User: What surface does this minibinder cover on its target, holo-[acyl-carrier-protein] synthase from a Candidatus Fermentithermobacillaceae bacterium?

Target: MGVHRIGVDVVTVDRIRRSLESHGEAFRRRLLTPDESRYCRGPREAERVAGRVAAKEAVMKVLGDGWPAIPWTSIEVLPDESGRPIARLTGKAAEAMRDLGLAAVDVSITHDGNLAIAAALGAGPTGEETR

Starting binder: SLEEIAKKFKIDGEGAIPALIAALKLLEKHGLLELALKILKYQIKETKDPDEKKVIKSLYKQFKAKVEAANQ

The predicted pose of the binder on its target:
């Protein structure tokens, strides 16, 4: 049995909408990569951003550390071709992942009314179990 | 250990059941059904609201069946 770490987070969409209204591009640049910002644009921006924030918070719980040690943009969450979220960790987030012996991090994002809900799972190598 | 991971997993307040379900789906995707059962067992014990407890017990039964099927 390898190393497994799980995190969850819940973010209100209205809180994100207010932050976008109050801070605009400064808020986007702090929390999102350029590709994430482009993906989130549109009528459901607050909802999509809330999903990314929740996912990044969940990943930070898996890593046991957060901002400022782990910049928000070092965790990128974008959909694959089927629309499922894929987390890519770089920089400080990738370093934290390696320091914990984790080989992969996966995420899920769900919306329920005014809530964005995310879970994250970090898994280490399980070479003995994969034989 | 899996048991230690399960004991540290806590969800309180608004959105607790949906957050639990999101975590369980991710665990199932990765074949971690025994960990999912341990989390569910812990949540049944810690949840006070009868309606929420009933939902969590239902999820436990569903995942227990999945574990039994996977062991066949």
């Amino acid at each position: 049995m390898g190393v497994h770490r799980i995190g969850v987070d819940v973010v209100t969409v209205d809180r994100i909408r207010r932050s976008l209204e109050s801070h605009g591009e400064a808020f986007r640049r702090r929390l999102l990569t350029p590709d994430e910002s482009r993906y989130c644009r549109g009528p459901r921006e607050a909802e999509r951003v809330a999903g990314r924030v929740a996912a990044k918070e969940a990943v930070m719980k898996v890593l046991g550390d957060g901002w400022p040690a782990i910049p928000w943009t070092s965790i990128e969450v974008l959909p694959d071709e089927s629309g499922r979220p894929i987390a890519r960790l770089t920089g400080k987030a990738a370093e934290a992942m390696r320091d914990l012996g984790l080989a992969a991090v996966d995420v899920s994002i769900t919306h329920d009314g005014n809530l964005a809900i995310a879970a994250a799972l970090g898994a280490g190598p399980t070479g003995e179990e994969t034989r | 250990s899996l048991e230690e991971i399960a004991k540290k997993f806590k969800i309180d307040g608004e959105g607790a059941i949906p957050a639990l379900i999101a975590a369980l789906k991710l665990l199932e995707k990765h074949g971690l059904l025994e960990l999912a059962l341990k989390i569910l067992k812990y949540q049944i014990k810690e949840t006070k609201d009868p309606d929420e407890k009933k939902v969590i017990k239902s999820l436990y039964k569903q995942f227990k069946a999945k574990v039994e099927a996977a062991n066949q």

Advisor: It covers a largely hydrophobic face formed by the target's strands, with polar and charged residues nearby. All structures and binding effects here are predicted rather than measured.

User: The first step mutates the binder's isoleucine 11 to valine and leucine 26 to arginine. What happens?

Advisor: Predicted binding is reduced, so the start remains the parent sequence. Originally Ile11 rests on target Val8, and Leu26 on a patch including target Ala119, Ala120 and Leu121. Burying a charge there could be costly, but the variant has no reliable pose to explain the result.

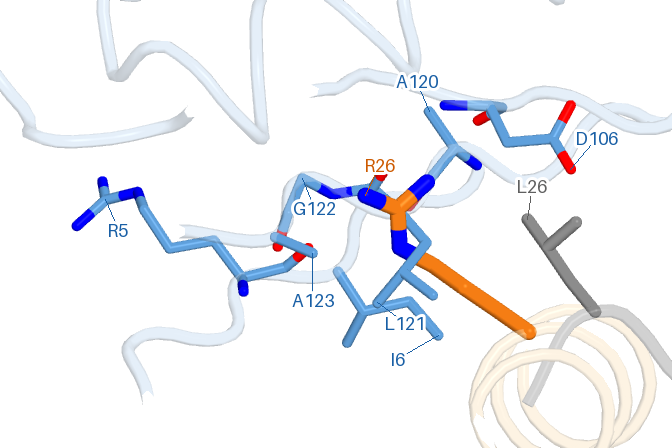
Leucine 26 to arginine, overlaid on the earlier pose near target Asp106, Ala120 and Leu121, with the old side chain gray, the new orange and target residues blue. Only one of the repeated predictions is pictured each time, with dashes for its possible hydrogen bonds; the discussion ignores those that don't recur across predictions.

User: And glycine 15 to methionine?

Advisor: This is a poorer predicted binder and is dropped. Gly15, in a loop, grazes target Val10 and Leu115. The loop may need glycine's size or flexibility, though the variant's placement is too uncertain to tell.

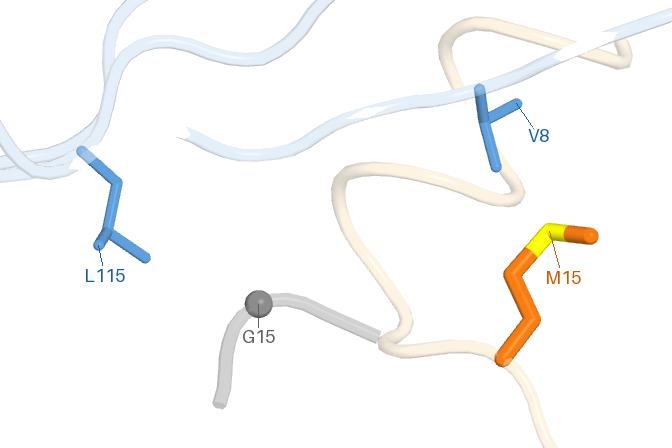
Glycine 15 to methionine, overlaid on the earlier pose beside target Val8 and Leu115.

User: What about lysine 8 to glutamine?

Advisor: It is far more likely to bind, by the model, and becomes the parent sequence. Lys8, in the first helix, has no lasting contact. Gln8 hydrogen-bonds to the target backbone at Ile6 and Val8 and lies against target Gly7 and Lys61. A neutral amide plausibly suits this exposed backbone, while avoiding repulsion from Lys61.

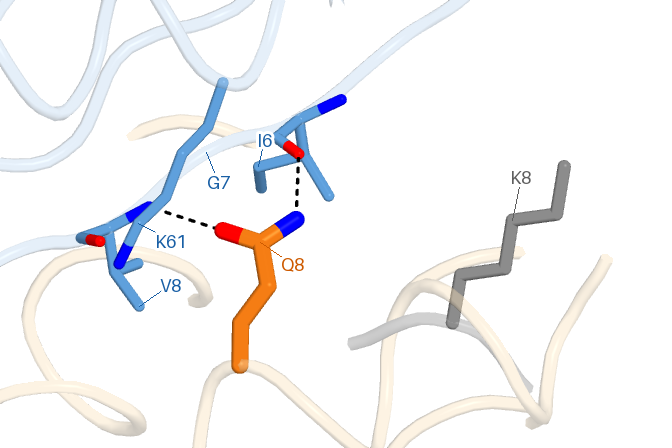
Lysine 8 to glutamine by target Ile6, Gly7, Val8 and Lys61, with the old binder overlaid on the new pose.

User: Leucine 2 to tyrosine, with phenylalanine 9 to valine?

Advisor: The pair is expected to help, and both carry forward. Tyr2 brushes target Met1, where leucine has no steady partner. In the binder's loop, Phe9 leans on target Val8, whereas Val9 meets target Ile6. The smaller side chain may fit better, but either mutation could be responsible.

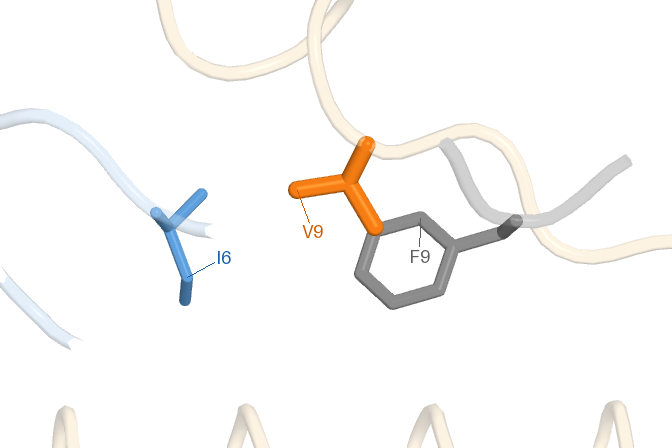
Phenylalanine 9 to valine by target Ile6, with the old binder overlaid on the new pose.

User: Glutamate 14 to isoleucine, and lysine 29 to asparagine?

Advisor: The variant is predicted to bind worse, so neither stays. Ile14 touches target Leu115 as glutamate does, while Asn29 gives up lysine's salt bridge to target Asp106. That lost charge pair is a plausible cause.

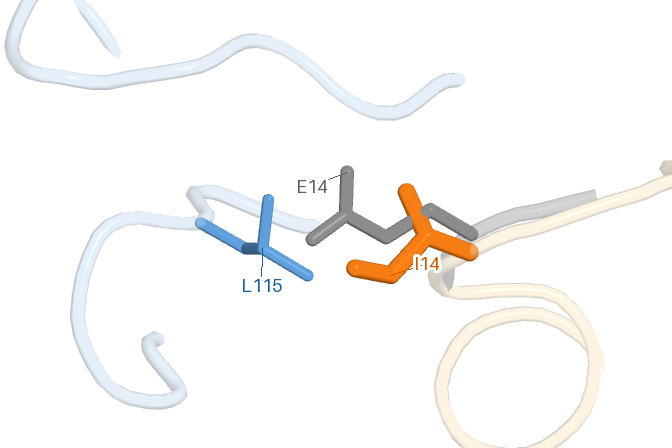
Glutamate 14 to isoleucine beside target Leu115.

User: Suppose tyrosine 2 goes back to leucine, and alanine 19 to glycine?

Advisor: That is expected to hurt, and the parent sequence stands. Leu2 loses the light touch on target Met1. Ala19 sits against target Val8, while Gly19 only skims Val8 and Ile117. Glycine may also loosen the binder's second helix.

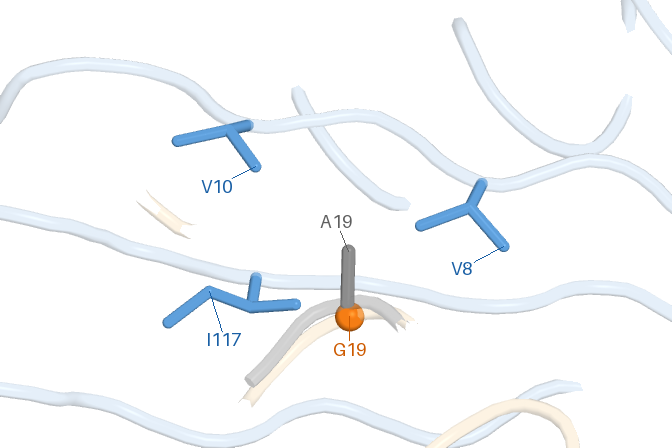
Alanine 19 to glycine near target Val8, Val10 and Ile117.

User: How about glutamine 8 to histidine, plus alanine 22 to leucine?

Advisor: Predicted binding is improved, and both are kept. In this parent sequence Gln8 only grazes target Arg5 and Ile6; His8 makes a main-chain hydrogen bond with the backbone of target Val8. Ala22 hardly reaches the strands, but Leu22 spreads over target Ser108, Ile109, Thr110, Ile117, Ala118 and Ala119. It appears to fill spare room, though its contribution is not isolated.

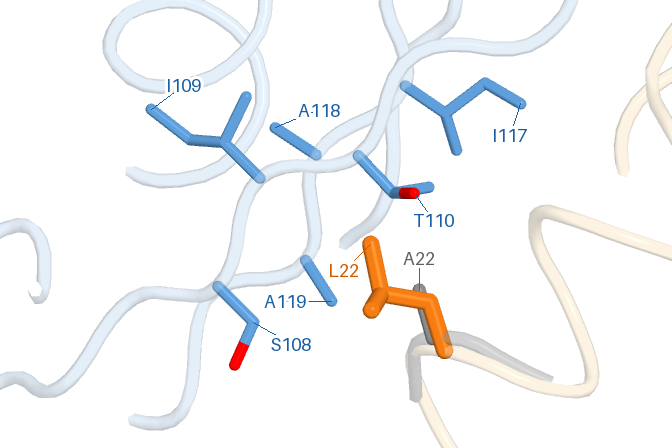
Alanine 22 to leucine against target Ser108 to Thr110 and Ile117 to Ala119.

User: Isoleucine 5 to threonine?

Advisor: Predicted binding is essentially unchanged, so Ile5 stays. It lightly touches target His4 and Ile6, while Thr5 settles against target Arg5 and Ile6. The closer contact brings no evident benefit.

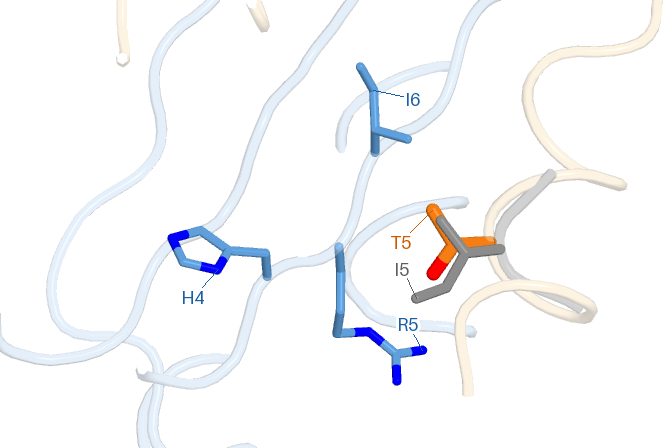
Isoleucine 5 to threonine near target His4, Arg5 and Ile6.

User: What of alanine 23 to isoleucine with leucine 27 to phenylalanine?

Advisor: This is a much poorer predicted binder and is discarded. Both positions keep target Ile6, with Ile23 adding target Val8 and Phe27 adding target Leu121. However, binder His8 loses its backbone bond, and binder Ile11 and Ala19 lose contact with target Val10 and Val8, respectively. The extra bulk may shift the binder out of position.

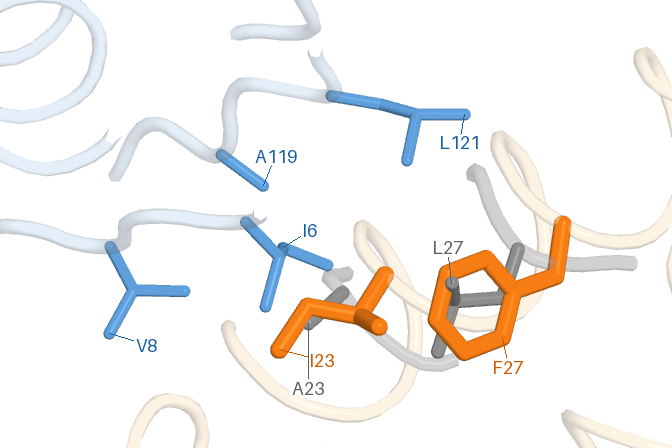
Alanine 23 to isoleucine and leucine 27 to phenylalanine near target Ile6, Val8, Ala119 and Leu121.

User: Now isoleucine 5 to threonine, histidine 8 to glutamine, lysine 38 to tyrosine and isoleucine 39 to valine together?

Advisor: This combination is predicted to bind better and becomes the parent sequence. Thr5 turns a faint contact into a hydrogen bond to target His4's backbone. Gln8 replaces the bond to target Val8 with one to target Ile6's backbone, and rests against Arg5. Neither Tyr38 nor Val39 holds the target steadily. Backbone bonding may contribute, but Thr5 alone makes little difference in the previous parent sequence, and no single mutation can be credited.

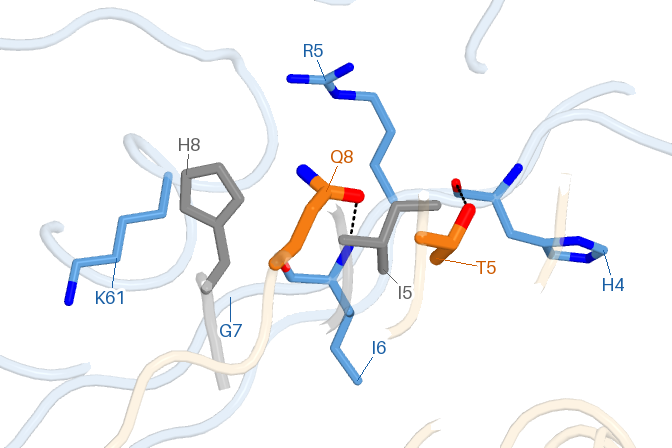
Histidine 8 to glutamine and isoleucine 5 to threonine along target His4 to Gly7 and Lys61.

User: Histidine 30 to valine?

Advisor: Predicted binding is sharply reduced, so histidine remains. His30 hydrogen-bonds to target Asp106 and lies against target Leu121. Valine keeps only the Leu121 contact, and binder Lys29's salt bridge disappears too. Histidine seems to anchor this polar cluster.

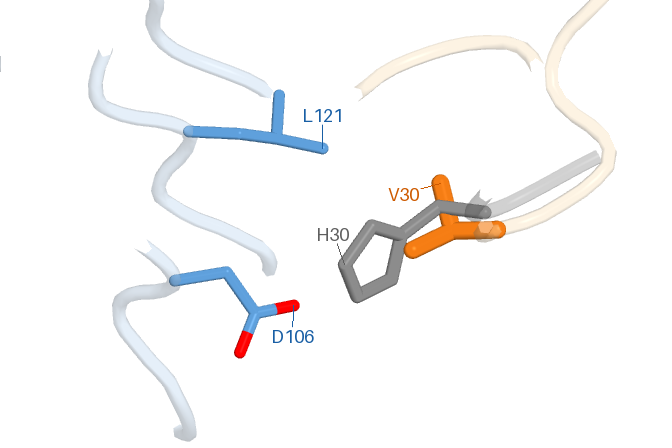
Histidine 30 to valine by target Asp106 and Leu121.

User: And leucine 22 to phenylalanine?

Advisor: The variant is far less likely to bind, by the model, and leucine stays. The ring covers much the same patch but misses target Ala119, while binder Tyr2, Val9 and Pro18 lose contacts. Phenylalanine is probably too bulky or rigid here.

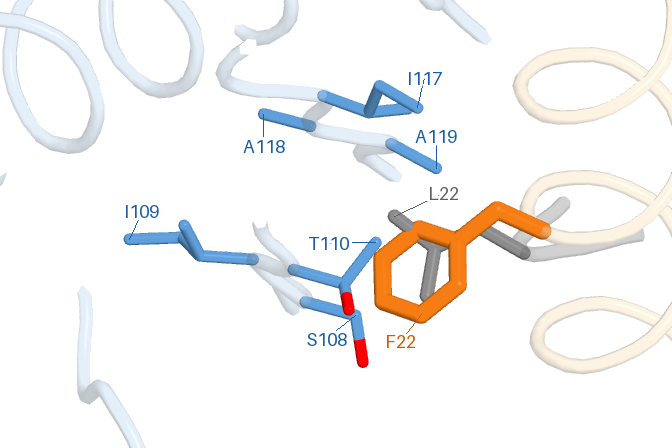
Leucine 22 to phenylalanine against target Ser108 to Thr110 and Ile117 to Ala119.

User: Valine 9 to isoleucine?

Advisor: It is predicted to bind about equally well, and Val9 is retained. Valine now touches target Ile6 and Val8, isoleucine only Ile6. Either branched hydrophobic side chain seems acceptable.

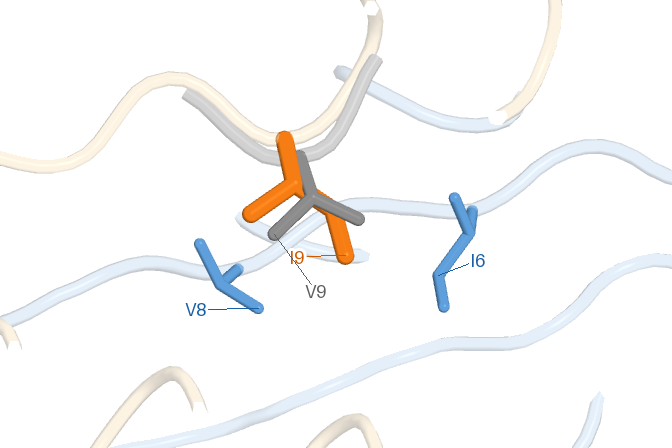
Valine 9 to isoleucine beside target Ile6 and Val8.

User: Tyrosine 2 to phenylalanine, along with histidine 30 to threonine?

Advisor: These are expected to hurt, and neither is adopted. Position 2 moves from target Met1 to His4. Thr30 keeps target Leu121, but both the hydrogen bond and binder Lys29's salt bridge to target Asp106 vanish. As with valine, this suggests a side chain too short to reach, although Phe2 may also matter.

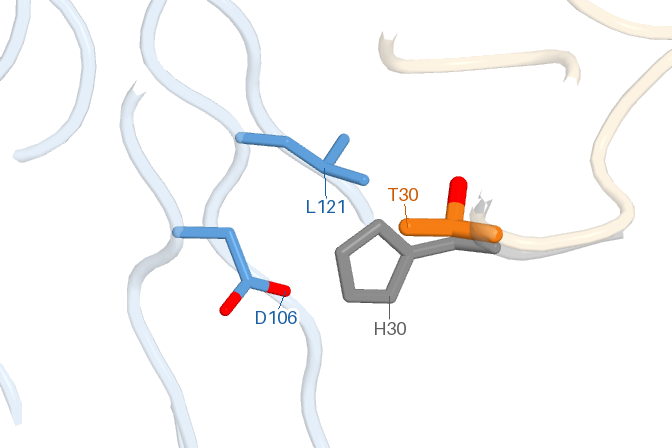
Histidine 30 to threonine by target Asp106 and Leu121.

User: What about isoleucine 11 to threonine and proline 18 to histidine?

Advisor: The result is a far poorer predicted binder, leaving the parent sequence in place. Thr11 still meets target Val8, and His18 keeps target Ile117 while adding a hydrogen bond to target Asp112. Yet binder Thr5, Gln8 and Val9 lose packing. The new bond apparently cannot offset a disturbed fit or a more polar residue against Val8.

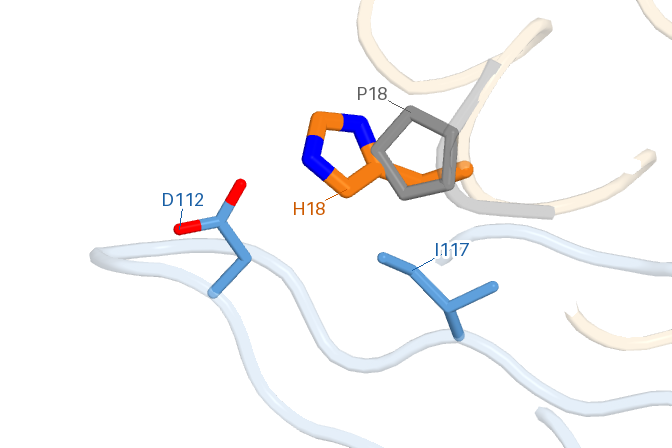
Proline 18 to histidine near target Asp112 and Ile117.

User: Glutamate 14 to aspartate?

Advisor: Predicted binding holds roughly level, and Glu14 stays. The shorter aspartate only brushes target Val10 and Leu115, suggesting that glutamate's firmer contact with Leu115 matters little.

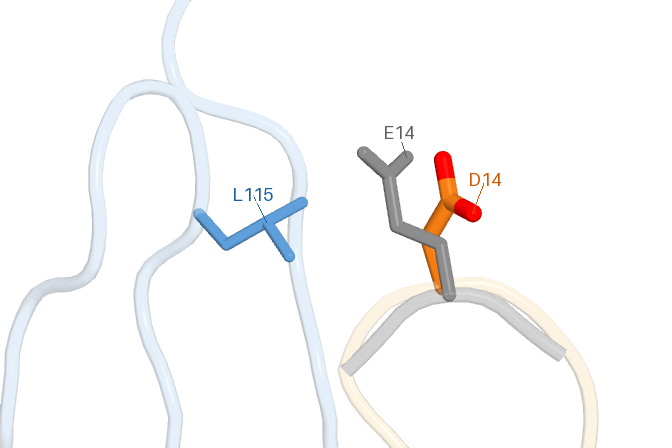
Glutamate 14 to aspartate beside target Leu115.

User: Valine 9 to lysine, with proline 18 to alanine?

Advisor: This variant is predicted to bind much worse and is set aside. Lys9 loses valine's contacts with target Ile6 and Val8, and Ala18 scarcely reaches target Ile117, which proline rests on. Both remove hydrophobic packing, so either could contribute.

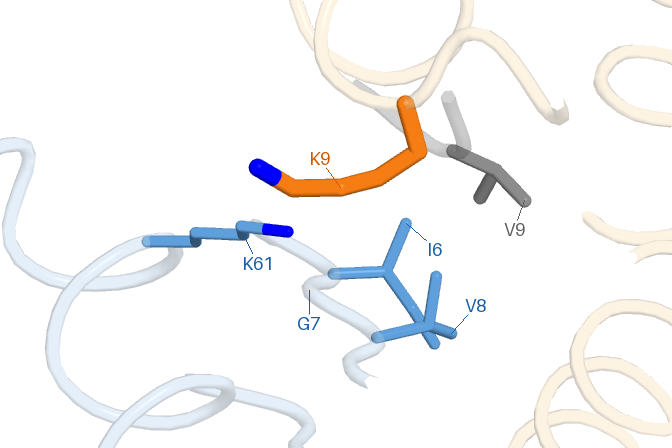
Valine 9 to lysine near target Ile6, Gly7, Val8 and Lys61.

User: Which design comes out best overall?

Advisor: The parent sequence from step ten, a far better predicted binder than the start, with a confidently modelled interface. It carries Tyr2, Thr5, Gln8, Val9, Leu22, Tyr38 and Val39.

Final binder: SYEETAKQVKIDGEGAIPALILALKLLEKHGLLELALYVLKYQIKETKDPDEKKVIKSLYKQFKAKVEAANQ

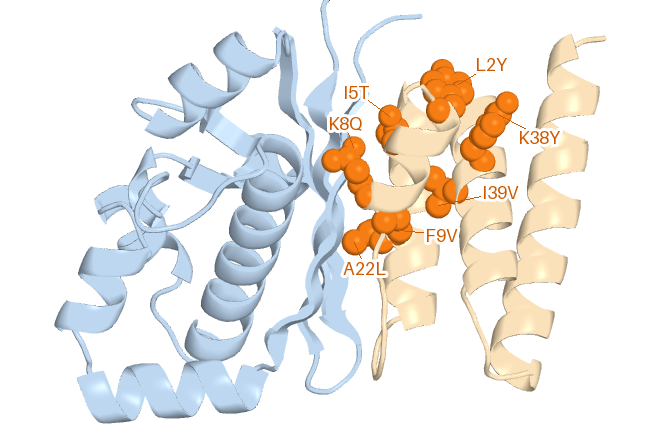
The whole final complex, with the target pale blue, the binder pale orange and side chains differing from the start as orange spheres.

User: So what does this target want from a binder?

Advisor: The predictions favor well-fitted hydrophobic side chains across its strands: binder Val9 or Ile9 by target Ile6, Ile11 on target Val8, Pro18 on target Ile117, Leu22 between target Ser108 and Ile117, and Leu26 by target Ala119 to Leu121. They also favor polar partners on either side: binder Gln8, perhaps aided by Thr5, bonding to the target backbone, and binder His30 and Lys29 engaging target Asp106.

They disfavor methionine at binder position 15, phenylalanine at 22, and short side chains at 30. Less certainly, because these mutations come in pairs, they argue against positive charge at 9 or 26, replacing Pro18, and enlarging 23 and 27 together.